Side-chain swaps in a nanobody against a putative Usp family protein

The target was a putative Usp family protein from Mycobacteriales.

Target sequence: MSVILSYVPTVEGRGALAFGFSEAHMRATDLVVIADGNSASADGFEAELQSAREEADAAGVDYRIARNEPGRSHADNLIDASYDSAAELLVLGMRRRSPVGKLLMGSVAQRVLLEAQCPVVGVKPPVAAEV

Starting nanobody: QVQLQESGGGLVQAGGSLRLSCAASGNIGSIYRMGWYRQAPGKEREFVASIYSNGRTDYADSVKGRFTISRDNAKNTVYLQMNSLKPEDTAVYYCAVWVNVPGRPPSDDGYWGQGTQVTVSS

In silico complex, binder last:
């Protein structure tokens, strides 16, 4: 059984890290990290992926970083993974609602919530991380 | 272990049609996704089409309206009907499947066929 973690180098994606590892630990499952391949060239993205690996090691969670398919979007990769019966939960980051902003959900979260074949949880970042 | 056998490739003139087939055999559990990919000489392998266990289909933009993916669940076979073929469709076409196997280790790898050549002449 596995928990799937959507990982993007944003406040939302980083806010989901601790929750994803905690759920895999509590459920005694593996963790499958699906990183946004379209952001793989961004500065600092490799360091954030390494940080996720180190956190999984510290929690004693068996994990892997999934290989992205060329020509498939991040949402496609998440939805594809949700069809595996081993997928117990899909974890993704969501923005907190701001007083001036009305964006409740990005296009990836929208597609995943509508199209995934496993339970999905949206995780809002800790209040301090929003600064 | 899963074995895949593609067939139906060949040489065809531009504007023509081909139908590819891929039969899955071996220790196949519940196949939840089947797809077609292609690789032209000197290029990276690219997604063409996929079909899921619930009947949903996805297509690359370059083939929408010209290619149709379908499956026969009783035969564990996926088909790619390719119409209005263009020289840029020339490639080796690979079949791939993803299966649910209880208790399997985590993996994002599918099972892949050896490929079938499609050549479209002008």
């Amino acid at each position: 059984m596995s928990v799937i973690l959507s990982y993007v180098p944003t406040v939302e994606g980083r806010g989901a890290l601790a929750f994803g590892f905690s759920e895999a630990h509590m459920r005694a499952t593996d963790l499958v990290v699906i990183a946004d391949g379209n952001s793989a060239s961004a500065d600092g993205f490799e360091a954030e992926l390494q940080s996720a690996r180190e956190e999984a090691d510290a929690a004693g969670v068996d994990y892997r970083i999934a290989r992205n398919e060329p020509g498939r979007s991040h949402a496609d990769n998440l939805i594809d993974a949700s069809y595996d019966s081993a997928a117990e939960l899909l974890v993704l980051g969501m923005r907190r609602r701001s007083p001036v902003g009305k964006l409740l959900m990005g296009s990836v979260a929208q597609r995943v919530l509508l199209e995934a074949q496993c339970p999905v949880v949206g995780v809002k970042p800790p209040v301090a991380a929003e600064v | 272990q899963v074995q895949l056998q593609e067939s139906g490739g060949g040489l065809v003139q531009a504007g023509g049609s081909l139908r590819l087939s891929c039969a899955a055999s071996g220790n196949i559990g519940s196949i939840y996704r089947m797809g077609w990919y292609r690789q032209a000489p000197g290029k990276e392998r690219e997604f063409v089409a996929s079909i899921y266990s619930n009947g949903r289909t996805d297509y690359a933009d370059s083939v929408k309206g010209r290619f149709t993916i379908s499956r026969d669940n009783a035969k564990n076979t996926v088909y790619l009907q390719m119409n209005s073929l263009k020289p840029e469709d020339t490639a080796v076409y690979y079949c791939a499947v993803w299966v649910n196997v209880p208790g399997r280790p985590p993996s994002d790898d599918g099972y892949w066929g050896q490929g079938t050549q499609v050549t479209v002449s002008s």

Nothing was measured at the bench; all structures and effects on binding were computed.

Carrying p.Asp58Asn in CDR2 (numbered sequentially along the chain), the complex was predicted to be more stable than the starting one. Binder Asp58 had formed a salt bridge with target Arg72 but also lay near target Asp76. Asn58 only grazed Arg72, so relief of charge repulsion may have outweighed the lost bridge. Elsewhere, binder Asn100 gained a hydrogen bond to target Asp84, while binder Tyr52 lost one to Arg72. This variant became the current lead.

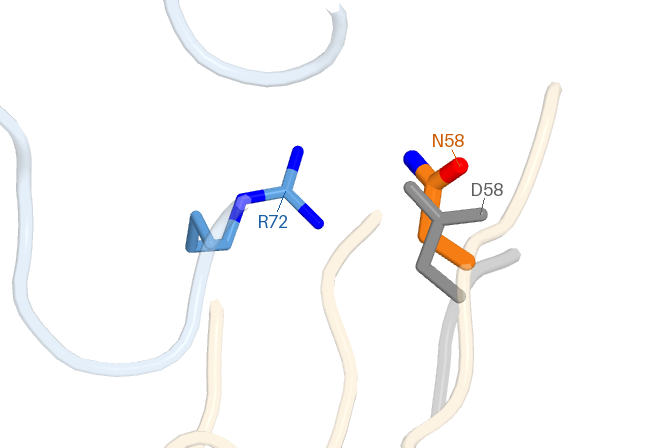
The p.Asp58Asn swap beside target Arg72, with the old side chain gray, the new one orange and the target residue blue. In every panel, a dashed line is a polar contact in that particular model; the text counts only contacts that most of the models share.

For p.Asn100Phe in CDR3, predicted binding was far lower than for the current lead. Asn100 had hydrogen-bonded to target Asp84 and Ser85. A phenyl ring cannot make such bonds and may have been too bulky for this polar loop, although no reliable pose emerged to confirm it.

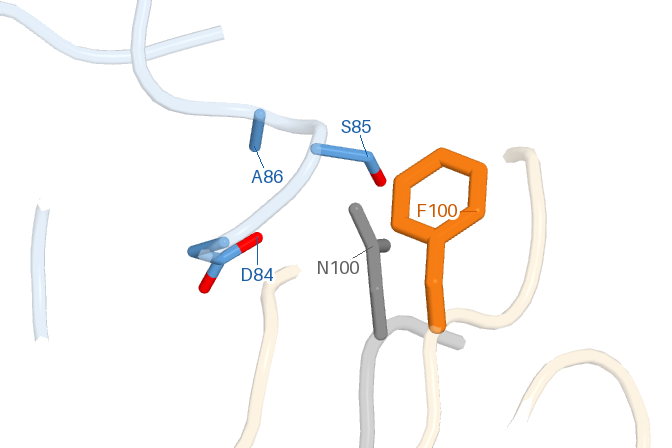
The p.Asn100Phe swap with target Asp84, Ser85 and Ala86.

The computed binding outlook for p.Asn100Lys was strongly negative, and the current lead stayed. Lysine might have paired with target Asp84, yet the binder could not be placed with confidence. Together with the phenylalanine result, this suggested a site with little room for long or bulky side chains.

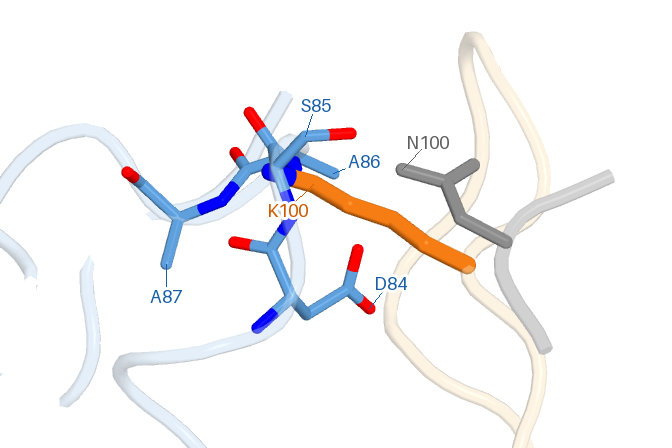
The p.Asn100Lys variant laid onto the earlier pose, with target Asp84, Ser85, Ala86 and Ala87.

In CDR1, p.Tyr32Arg produced much looser predicted binding than the current lead. Tyr32 had rested against target Tyr83 and Asp84, whereas the arginine variant had no dependable pose. The flat ring probably supplied a fit that a flexible cation could not replace, even beside an acid.

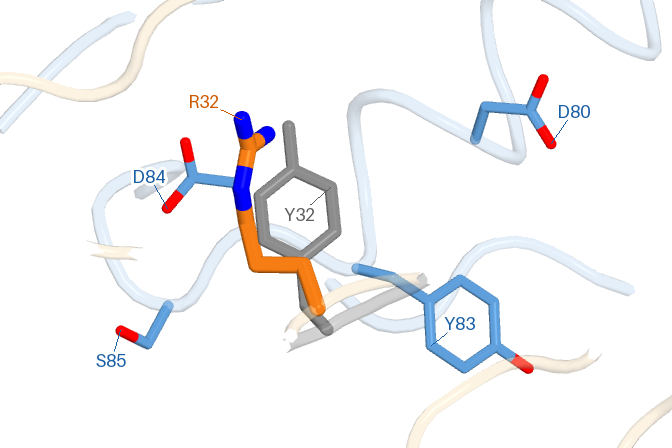
The p.Tyr32Arg variant laid onto the earlier pose, with target Asp80, Tyr83, Asp84 and Ser85.

The CDR2 mutant p.Tyr52Ile was expected to bind far less avidly than the current lead. Tyr52 had lain against Ile79, Asp80 and Tyr83 of a target helix and hydrogen-bonded to Asp80. Isoleucine lacks both the reach and the hydroxyl, which may explain why no convincing arrangement was found.

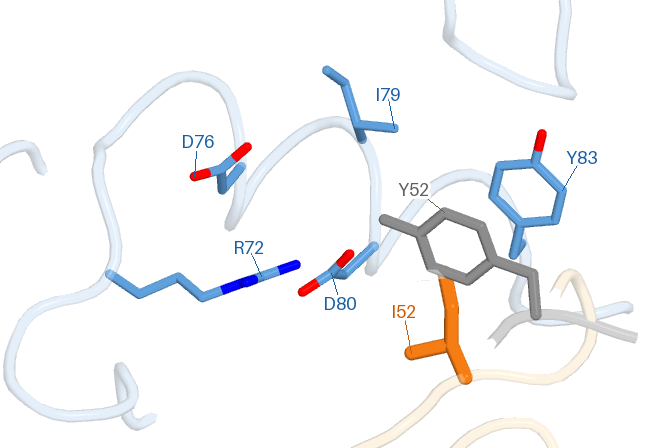
The p.Tyr52Ile swap with target Ile79, Asp80, Tyr83 and neighbors.

With p.Ser30Phe, p.Asn54Gln and p.Ser107Asp, one in each CDR, the modelled complex appeared far less stable than the current lead. Neither serine had held a steady contact, while Asn54 had leaned on target Tyr83 and hydrogen-bonded to it. Lengthening that amide could have spoiled the fit, but the pose was uncertain and no single swap could be blamed.

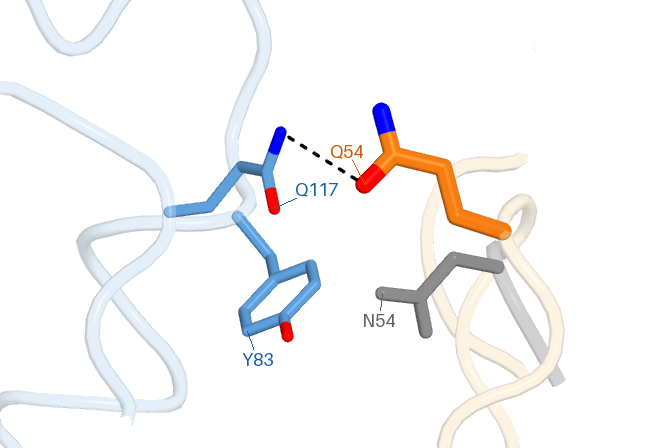
The p.Asn54Gln swap with target Tyr83 and Gln117.

For p.Asn54Leu in CDR2, predicted binding was about steady. The pose shifted, and Leu54 lay along target Tyr83, Asp84 and Ser85, with a hydrogen bond between its backbone and that of Tyr83. Binder Tyr32 gave up Tyr83 and engaged target Arg64, while binder Arg33 moved its packing from target Asp80 to Glu69. Gains and losses apparently balanced, and the current lead kept Asn54.

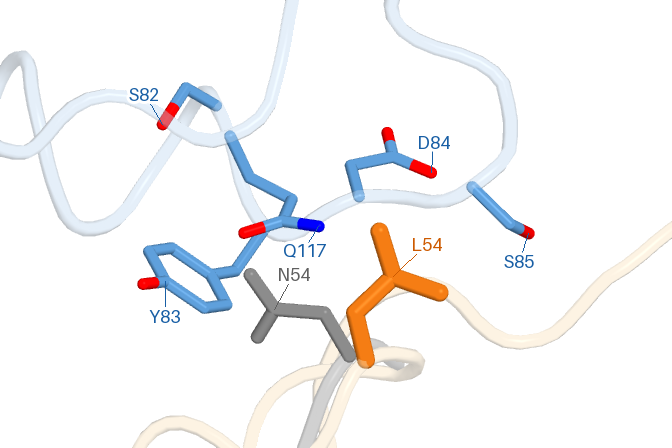
The p.Asn54Leu swap, with the old binder laid onto the new pose near target Tyr83, Asp84 and Ser85.

The computed outlook for p.Asn100Ser was positive, and this variant became the current lead. Serine gave up asparagine's packing against target Asp84 but kept hydrogen bonds to Asp84 and Ser85. Further along CDR3, binder Pro106 gained contact with target Ser2, Asp84 and Ala86. A smaller polar residue may have let the loop settle closer, consistent with the poor showing of phenylalanine and lysine.

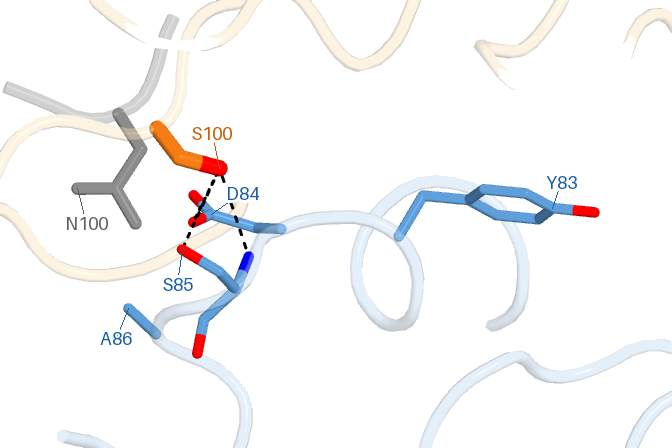
The p.Asn100Ser swap with target Tyr83, Asp84, Ser85 and Ala86.

Together, p.Tyr52Phe in CDR2 and p.Pro105Gly and p.Asp108Thr in CDR3 produced much looser predicted binding than the current lead. Phe52 still met target Asp80 and Tyr83 but lost the hydrogen bond to Asp80 and the contact with Ile79. Gly105 only brushed target Arg64, on which proline had rested, and Thr108 touched target Ala66 without the aspartate's salt bridge to Arg64. A new bridge from binder Arg56 to target Glu115 evidently did not compensate, though the cost of each swap remained unknown.

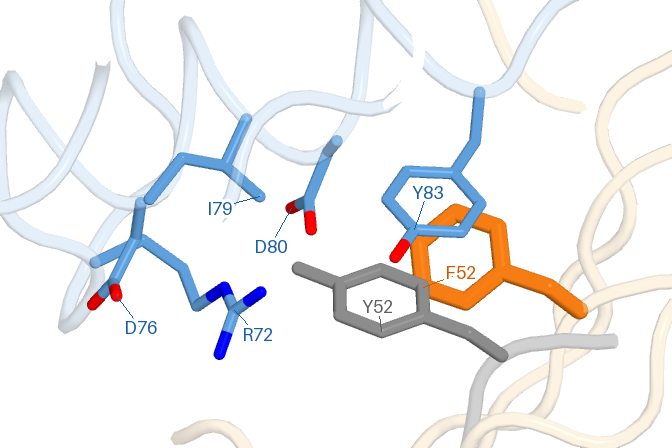
The p.Tyr52Phe swap with target Ile79, Asp80, Tyr83 and neighbors.

The mutant combining p.Arg33Lys in CDR1 with p.Arg104Ala and p.Pro106Tyr in CDR3 was expected to bind more avidly, and it became the current lead. Lys33 preserved the salt bridges to target Glu69 and Asp80. Arg104 had scarcely reached target Ala86, whereas Ala104 formed a main-chain hydrogen bond with target Met1. Pro106 had lain against target Ser2, Asp84, Ala86 and Ala87. Tyr106 retained Asp84, reached target Ile4, Val32 and Ala81, and added a backbone hydrogen bond with Ser2 to an existing one with target Arg64. Covering this nonpolar patch was a plausible source of the gain, but none of the swaps was tested alone.

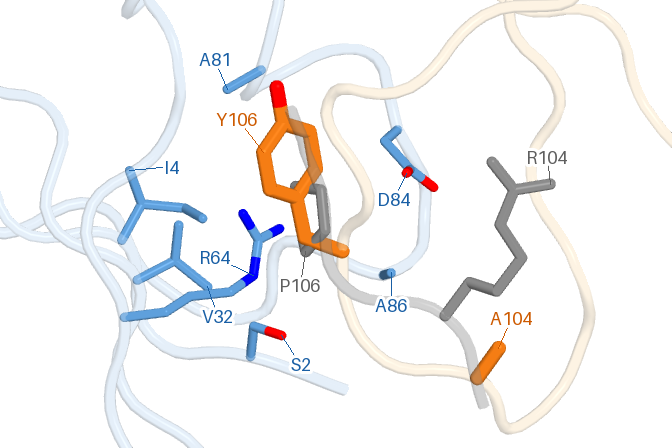
The p.Pro106Tyr and p.Arg104Ala swaps with target Ser2, Ile4, Val32, Arg64, Ala81, Asp84 and Ala86.

Carrying p.Asn58Tyr, the modelled complex appeared far less stable than the current lead. Where asparagine had skimmed target Arg72, tyrosine hydrogen-bonded to target Glu115. Binder Tyr52 regained its bond to Arg72 but lost contact with target Ile79. The larger residue may have disturbed this neighbor, although the contacts did not account for so large a loss.

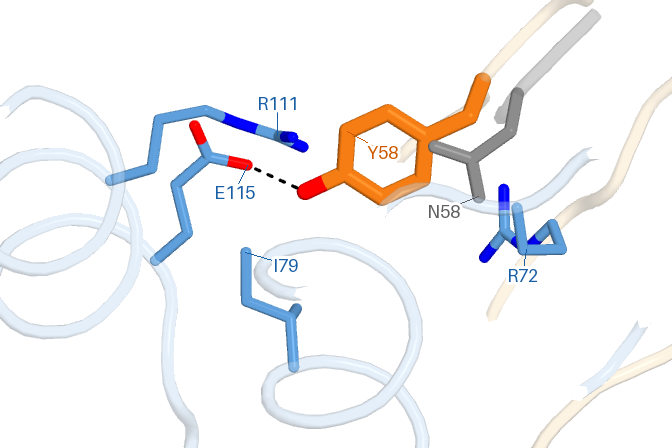
The p.Asn58Tyr swap with target Arg72, Ile79, Arg111 and Glu115.

For p.Gly103Pro in CDR3, predicted binding was far lower than for the current lead. Gly103 had made only glancing contact with target Met1, yet its replacement left no trustworthy pose. Glycine allows backbone angles that proline forbids, so the cause probably lay in the shape of the loop.

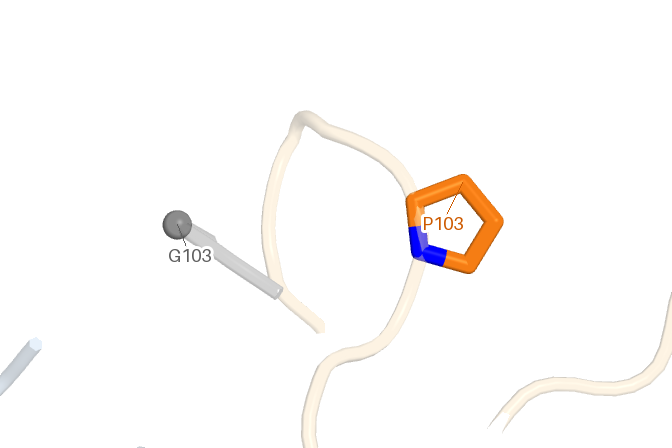
The p.Gly103Pro variant laid onto the earlier pose, with no target residue close enough to draw.

The computed outlook for p.Val99Ile, p.Tyr106Arg and p.Asp109Trp, all in CDR3, was strongly negative against the current lead. Ile99 lost valine's faint contact with target Asp84. Arg106 formed a salt bridge with Asp84 but abandoned target Ile4, Val32 and Ala81 and sat near the like charge of target Arg64. Trp109 lay against target Arg67 and Pro70 in place of a salt bridge to Arg67, and binder Ala104 lost its bond to target Met1. Uncovering the nonpolar patch was a likely contributor, though not an isolated one.

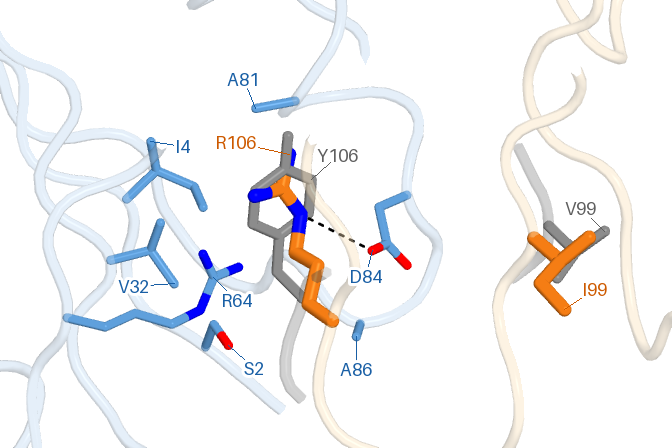
The p.Tyr106Arg and p.Val99Ile swaps with target Ile4, Val32, Arg64, Ala81, Asp84 and neighbors.

Combining p.Ser53Leu in CDR2 with p.Ser100Asn and p.Ala104Gly in CDR3 produced much looser predicted binding than the current lead. Ser53 had hardly met target Tyr83, Ser100 had hydrogen-bonded to target Asp84 and Ser85, and Ala104 had bonded to the backbone of target Met1. The variant could not be reliably positioned. Asparagine had already fared worse than serine at position 100, but leucine's bulk or glycine's flexibility could also have contributed.

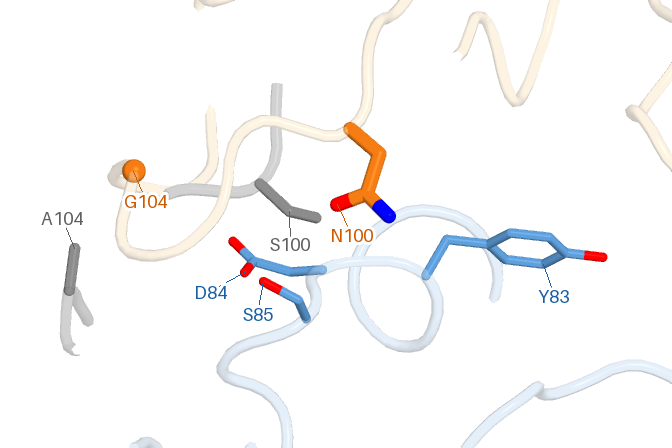
The p.Ser100Asn and p.Ala104Gly swaps with target Tyr83, Asp84 and Ser85.

The CDR2 mutant p.Arg56Lys was expected to bind much as the current lead did, and was not kept. Arg56 had lightly touched target Tyr83 and Glu115, and lysine grazed only Tyr83. Exchanging one cation for another at the rim presumably put little at stake.

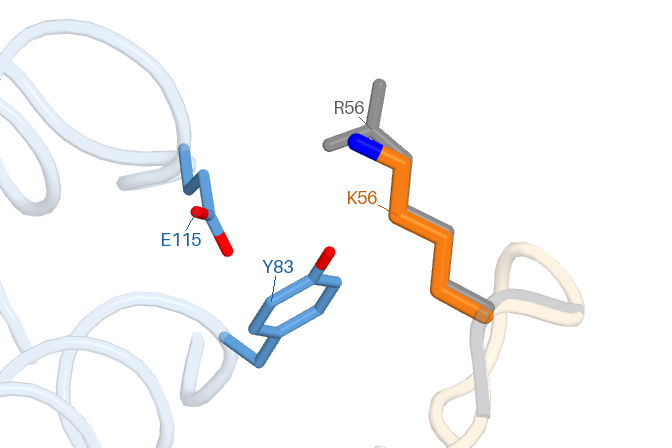
The p.Arg56Lys swap with target Tyr83 and Glu115.

Carrying p.Asp109Leu in CDR3, the modelled complex appeared about as stable as the current lead, which was retained. The salt bridge to target Arg67 vanished, and leucine found no lasting partner. That bridge may have been worth little, as is common when water competes for both charges.

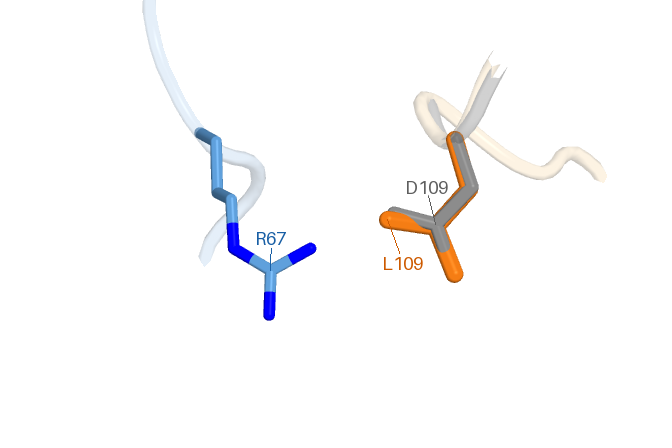
The p.Asp109Leu swap with target Arg67.

The best design overall carried p.Arg33Lys, p.Asp58Asn, p.Asn100Ser, p.Arg104Ala and p.Pro106Tyr. It was predicted to bind far better than the starting nanobody, with a confidently modelled interface.

Final sequence: QVQLQESGGGLVQAGGSLRLSCAASGNIGSIYKMGWYRQAPGKEREFVASIYSNGRTNYADSVKGRFTISRDNAKNTVYLQMNSLKPEDTAVYYCAVWVSVPGAPYSDDGYWGQGTQVTVSS

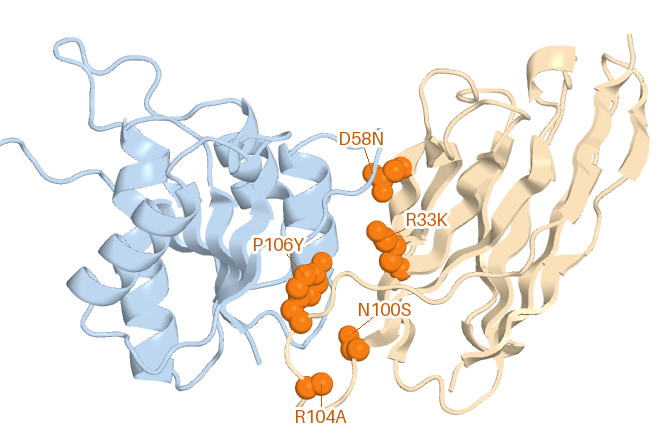
The whole final complex, with the target pale blue, the binder pale orange and the side chains that differ from the start as orange spheres.

The predictions favored a binder with tyrosines at 32 and 52 against the target's Ile79 to Asp84 stretch, and a cation at 33 bridging to target Glu69 and Asp80. They preferred a compact neutral residue at binder position 58 and a small hydrogen-bonding one at 100. Binder Tyr106 over target Ile4, Val32 and Ala81, Ala104 beside target Met1, and Asp108 paired with target Arg64 were also favored, although only on the evidence of combined swaps. Framework Tyr37 and Phe47 met target Glu69 and Arg72, respectively, but were never varied.

Binder positions 54, 56 and 109 each tolerated a single swap without predicted gain. The changes to avoid were large side chains at 58 or 100, loss of the rings at 32 or 52, and proline in place of Gly103. Across these variants, close fit and a suitable loop shape seemed to count for more than an additional salt bridge.